Biochemist: The target is a thioesterase from Actinomycetes: MIRVTPPCWSAEVRYAEADQQGVVFNAHYLLYCDEAMGAFCAQHHILEFAQLVRLKTSTLTWHAPARWGDTIDVFVSVAGLGRTSVSIQFELRVGERSCCTVDTVYVYADDAGAPQPIPDTIRQVLLPENDTR

The starting nanobody, numbered sequentially along its chain, is: QVQLVESGGGLAKPGGSLRLSCVATGTFLMIIEMGWYRQAPGKDRELVAEITDDGRTNYADSVKGRFTISRDDAKNAVYLQMSDLKSEDTAVYYCNIEAIYREGNVFTVDDYWGQGTRVTVSS

The two are predicted to dock like this:
């Protein structure tokens, strides 16, 4: 795969994030995705959205391990958009090696935790450029 | 392929009752929300009622106390019990779901709409 965009978030794997074999524990991959989601929203001037969404589901598919000392790059793409929800795909890589793909659905929630419509201004940011269909 | 099949619309007298039904076909990981919207001629589509996967409901002020929404996840169905019907309830009623569905080997999210069922309330 040839990448033409930079990752939304990058970090070096810390000693505490790896098990005794030097392999990153599964749960930390979700933390990397949370950081990338925050960075994505900050870059697009919708950080408030990241603070108001709730994670509904995540599906992780591991392809290769990441290890202590590796630099993990996280790429973010919008895979789908509903009335109250957005489907985000995270791709976590070490160099050209894909380590994990994470398919996540976030729901934009009100104070009671119930789904509410994503505001039009935010929706425009999440839609593909020049694709109004 | 997802299809929403609405039924139960028709003609009613003021004060009468109708029950709308909508069944969604498809394989879903989860249906986040189900609802009914309506559109009268010359007006924008408006929310009538919606219900979340954990059973919380939301109703338009104009229908509170008269309409009741419910869902049956085993059948992928949503229902709208309409009572004490008024002429202003005349509209085309649309079933809506927001669901997580499988596309290839990934799950994604989208909204789905029915074709509408007409409700006419007239004396």

Structural biologist: All the structures and binding effects here are computed predictions rather than measurements.

Biochemist: What do I32L in CDR1 and V109H in CDR3 do to the nanobody?

Structural biologist: Predicted binding is stronger, and this mutant becomes the baseline. V109 lies against target S85 and V86. Histidine keeps those contacts, reaches G80, and hydrogen-bonds to S85 and S87, so a polar ring seems to suit this serine-bearing strand. Binder residue 32 shifts from target V107 to K56. Either mutation could contribute to the gain.

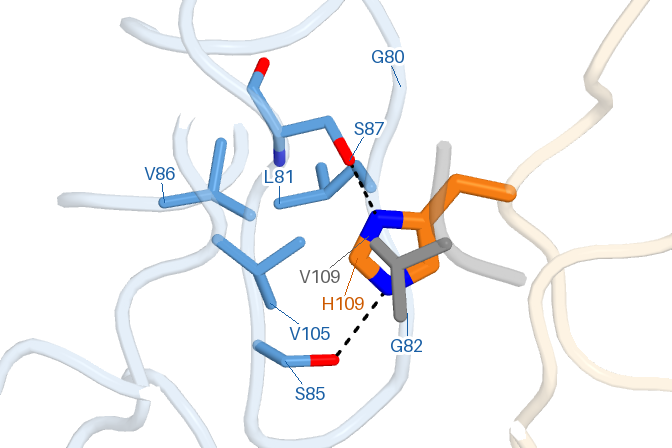
V109H beside target G80–G82 and S85–S87, with the old side chain gray, the new one orange and target residues blue. Dashes in these pictures mark polar contacts in a single prediction; the text follows the consensus of the predictions, so the two can differ.

Biochemist: And L32G with E98I and D110L in CDR3?

Structural biologist: The combination is predicted to be strongly deleterious, with no reliable binding pose. Binder E98 hydrogen-bonds to the target backbone from R83 to S85 and to the T84 and S85 hydroxyls, which an isoleucine side chain cannot do. Glycine also removes the side chain resting on target K56, while D110 only grazes target L81.

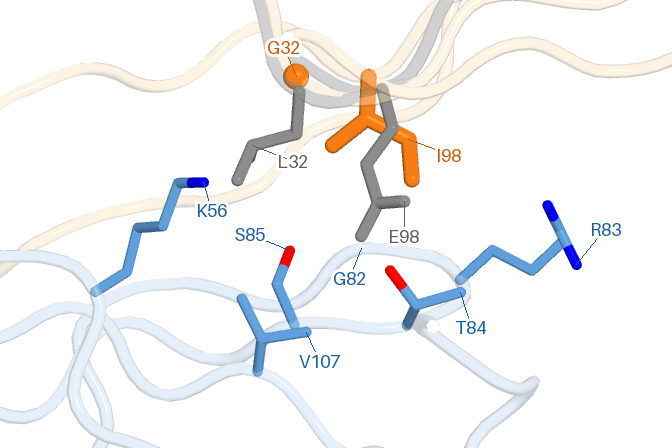
E98I and L32G overlaid on the baseline pose, with target K56 and G82–S85.

Biochemist: What about E50M and T52Y in CDR2?

Structural biologist: Predicted binding is much weaker, and the complex is too uncertain to interpret. In the baseline, binder E50 forms a salt bridge with target R83, and T52 sits against target P115. Methionine gives up the charge and tyrosine adds bulk; this pair alone cannot tell us which matters.

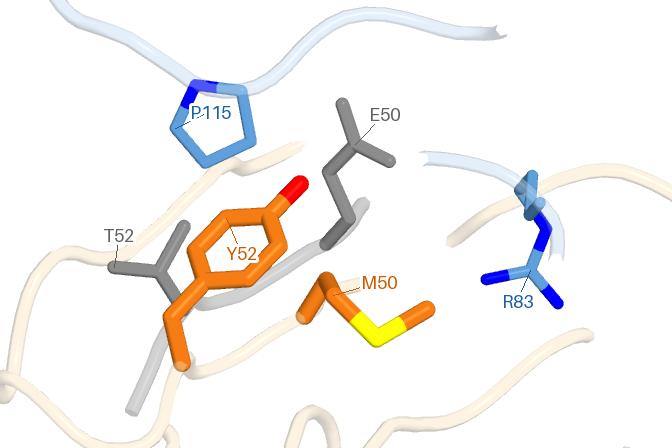
T52Y and E50M with target R83 and P115.

Biochemist: How do I100V and D111E in CDR3 fare?

Structural biologist: They are predicted to be highly deleterious. Binder D111 touches target G82 and R83 and hydrogen-bonds to the R83 backbone, whereas glutamate finds no lasting contact, perhaps because it is too long. V100 settles against target V105 and new contacts appear elsewhere, but the binder's packing on target K56 and P115 is lost.

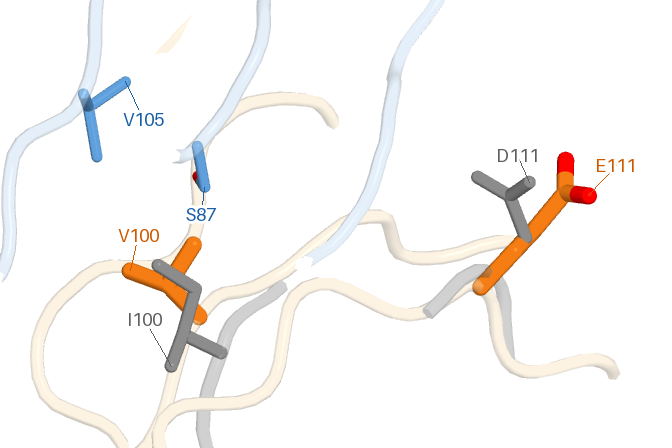
D111E and I100V with target S87 and V105, the baseline binder overlaid on the mutant pose.

Biochemist: Suppose CDR2 takes E50K, D53E and R56K.

Structural biologist: Predicted binding drops sharply, leaving no dependable pose. E50K puts a positive charge where an acid pairs with target R83, so repulsion is plausible. The other mutations preserve charge but could disturb the binder's D53 salt bridge to target K56 and its R56 contacts with target A112 and A114.

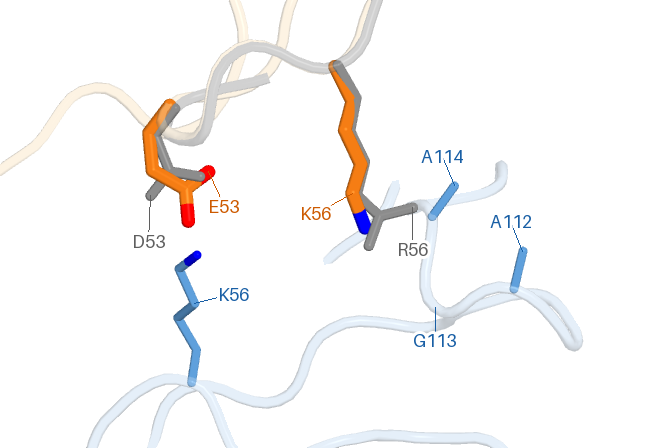
D53E and R56K overlaid on the baseline pose, with target K56 and A112–A114.

Biochemist: What happens with T52Y, F107M and D111N?

Structural biologist: This set is predicted to be beneficial, and all three enter the baseline. Y52 keeps threonine's packing on target P115 and adds a hydrogen bond to its backbone. N111 loses contact with target G82 but retains the R83 backbone bond, which apparently needs no charge. Binder residue 107 has no consistent target contact either way. The credit cannot be divided, but tyrosine is tolerated here, casting suspicion on E50M in the earlier pair.

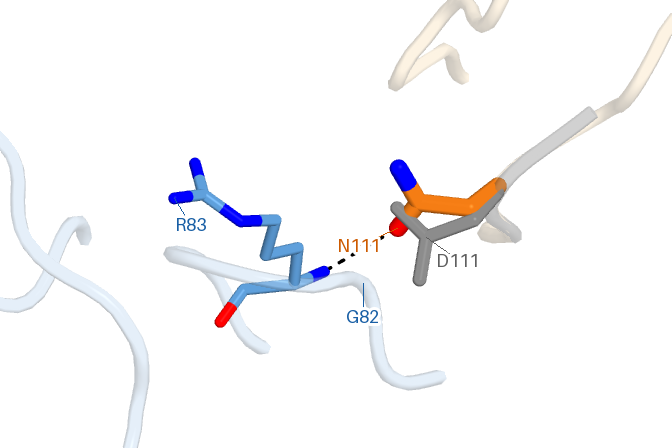
D111N with target G82 and R83.

Biochemist: From there, what do Y52V, R56N and E98M give?

Structural biologist: Much weaker predicted binding, without a trustworthy pose. Methionine approximates the length of E98 but lacks the carboxylate that bonds to target R83, T84 and S85. Valine removes the tyrosine that bonds to target P115. Binder R56 only brushes the target in this baseline, so it seems a less likely cause.

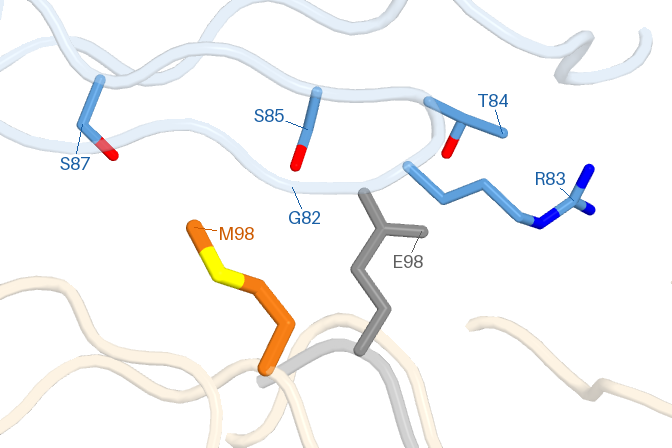
E98M with target G82–S85 and S87.

Biochemist: And E33I in CDR1 together with E98D?

Structural biologist: These are predicted to be very deleterious, and no clear pose emerges. Binder E33 also forms a salt bridge with target R83, which isoleucine cannot maintain. Aspartate keeps the charge at 98 but may be too short to complete the hydrogen-bond network.

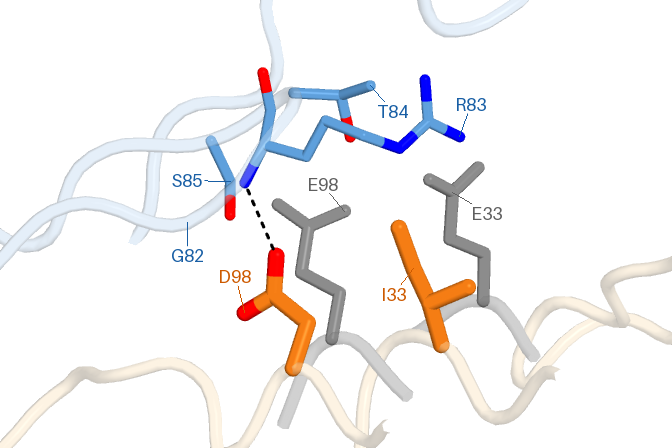
E98D and E33I with target G82–S85.

Biochemist: What is the effect of E33P and H109F?

Structural biologist: Predicted binding weakens greatly, and the binder's placement becomes uncertain. Proline removes an acid from target R83 and may distort CDR1. Phenylalanine preserves a ring at 109, but has no nitrogens to hydrogen-bond with target S85 and S87.

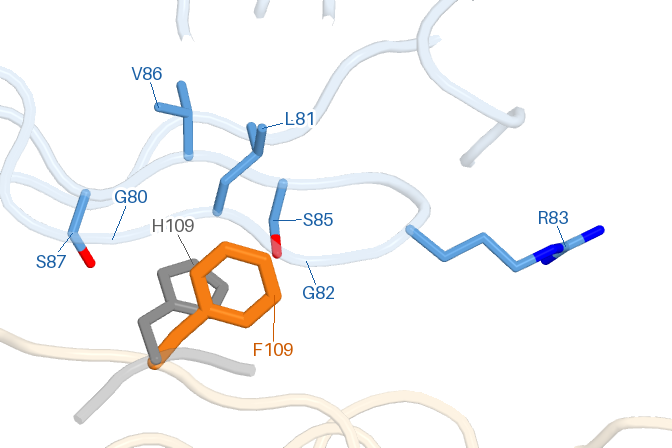
H109F overlaid on the baseline pose, with target G80–R83 and S85–S87.

Biochemist: How about E33N, E98Q and D110Y?

Structural biologist: Together they are predicted to be strongly deleterious, with no convincing complex. The amides remain polar, but N33 cannot form a salt bridge with target R83, and Q98 is probably a poorer acceptor for the loop's backbone NH groups. Tyrosine adds bulk where binder D110 just skims target L81 and R133.

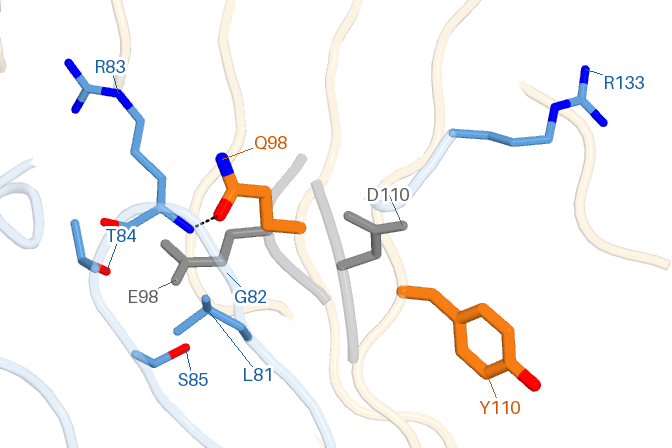
E98Q and D110Y with target L81–S85 and R133.

Biochemist: What comes of E50D with N105T in CDR3?

Structural biologist: Predicted binding is stronger, so both are carried into the baseline. D50 keeps the salt bridge to target R83 with a shorter side chain. Nearby, binder Y52 gains packing against target T84 and loses its P115 backbone bond. Binder residue 105 has no stable target contact before or after. A better fit around R83 is possible, though the contacts do not clearly explain the gain.

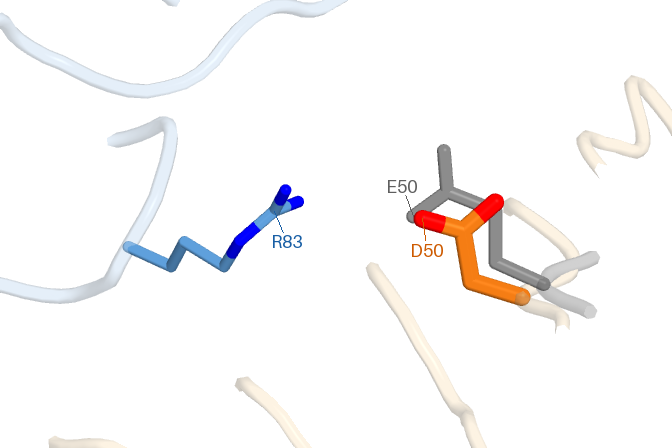
E50D with target R83.

Biochemist: And if that is followed by D50N and Y52R?

Structural biologist: Predicted binding is far weaker, and the pose is unresolved. In this baseline, binder D50 pairs with target R83, while Y52 hydrogen-bonds to it and lies against T84 and P115. The mutant removes a negative charge and adds a positive one, probably making this site inhospitable to the target's arginine.

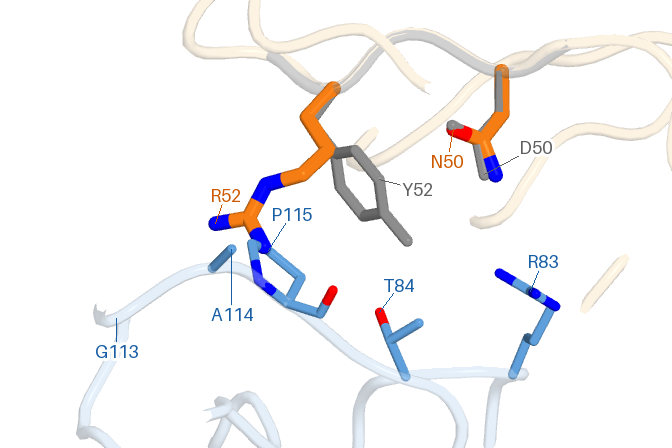
Y52R and D50N overlaid on the baseline pose, with target R83, T84 and G113–P115.

Biochemist: What about E33P with D50E?

Structural biologist: The pair is predicted to be highly deleterious, with no credible pose. Both original acids form salt bridges to target R83. Glutamate at 50 does so too in earlier baselines, so proline at 33 is the likelier cause, although reversing E50D may add to the cost.

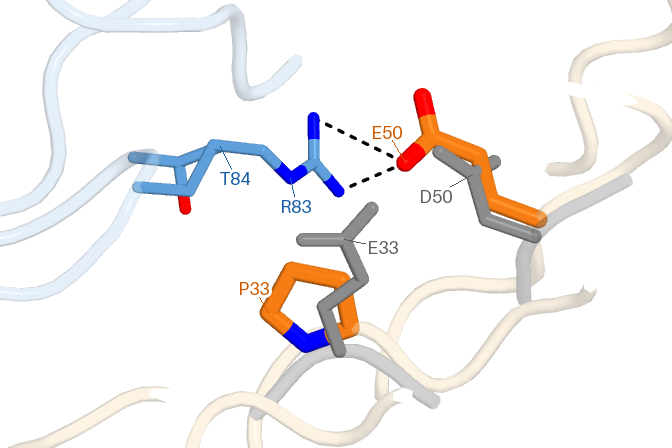
E33P and D50E with target R83 and T84.

Biochemist: How does the binder respond to E33D, R56E and D110I?

Structural biologist: Predicted binding falls steeply, and no pose can be trusted. Aspartate at 33 may not reach target R83 as well. R56E reverses the charge of a side chain lying on target A114, and D110I removes the salt bridge this baseline makes with target R133. Any of these could matter.

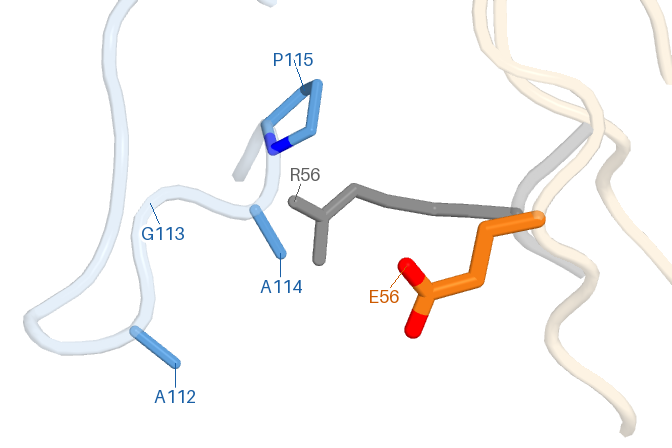
R56E overlaid on the baseline pose, with target A112–P115.

Biochemist: What do R56I and E98D do?

Structural biologist: They make predicted binding much weaker, though a pose is retained. D98 still touches target G82 and bonds to the R83 and T84 backbone and the S85 hydroxyl. However, it loses the bonds to the T84 hydroxyl and S85 backbone, along with packing on R83 and T84, suggesting that length matters as well as charge. Binder residue 56 also loses target A114 and only grazes P115.

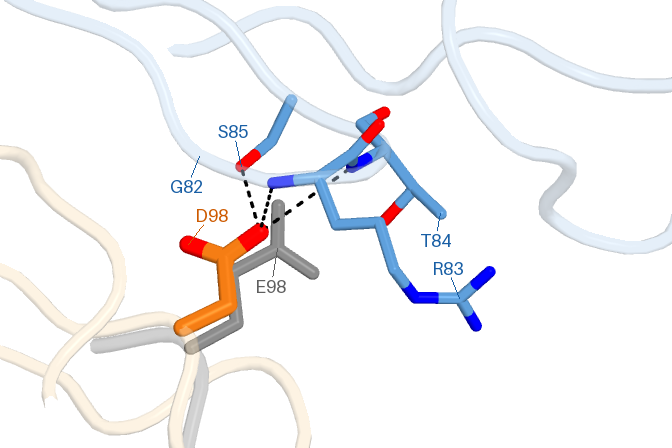
E98D with target G82–S85.

Biochemist: And Y52T, R56L and E98T?

Structural biologist: This mutant is predicted to be severely deleterious and has no well-defined pose. Threonine at 98 is short and uncharged, so it probably cannot reproduce glutamate's bonds to target R83, T84 and S85. The binder also gives up the tyrosine contacting target R83, T84 and P115, and the arginine resting on A114.

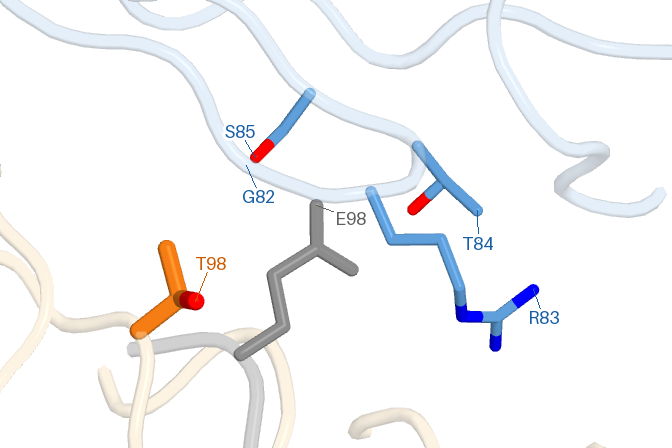
E98T with target G82–S85.

Biochemist: Which design comes out best overall?

Structural biologist: The one carrying I32L, E50D, T52Y, N105T, F107M, V109H and D111N. Its predicted binding is much stronger than that of the starting nanobody, and its interface is modelled with moderate confidence.

Its sequence is: QVQLVESGGGLAKPGGSLRLSCVATGTFLMILEMGWYRQAPGKDRELVADIYDDGRTNYADSVKGRFTISRDDAKNAVYLQMSDLKSEDTAVYYCNIEAIYREGTVMTHDNYWGQGTRVTVSS

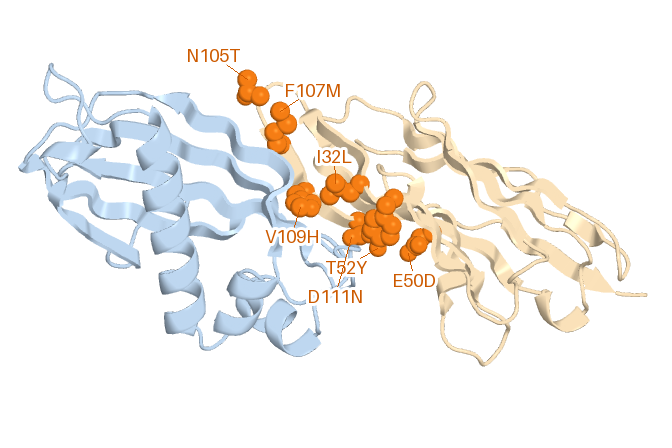
The whole final complex, with the target pale blue, the binder pale orange and side chains that differ from the start as orange spheres.

Biochemist: So what does this target want from a binder?

Structural biologist: The predictions favor a polar grip on target G80 through S87, centered on R83. That arginine is met by binder acids E33 and D50 and by hydrogen bonds from Y52 and framework Y37. Binder E98 supplies a carboxylate with enough reach to engage the backbone and hydroxyls of the loop and adjoining strand. H109 offers a hydrogen-bonding ring to target S85 and S87, and a short polar residue at 111, asparagine or aspartate, holds the R83 backbone.

Around this core, binder D53 and D110 pair with target K56 and R133. Binder M30, L32, Y52, R56 and I100 provide packing against target T57, K56, P115, A114 and V105, respectively.

The predictions argue against replacing E33 or E98, even with aspartate or an amide, removing the acid at 50, adding positive charge near target R83, lengthening residue 111, or stripping the polar atoms from the ring at 109. Because every mutant combines mutations, these preferences are inferred from recurring patterns and contacts, with the most consistent support for keeping glutamate at 33 and 98 and an acid at 50.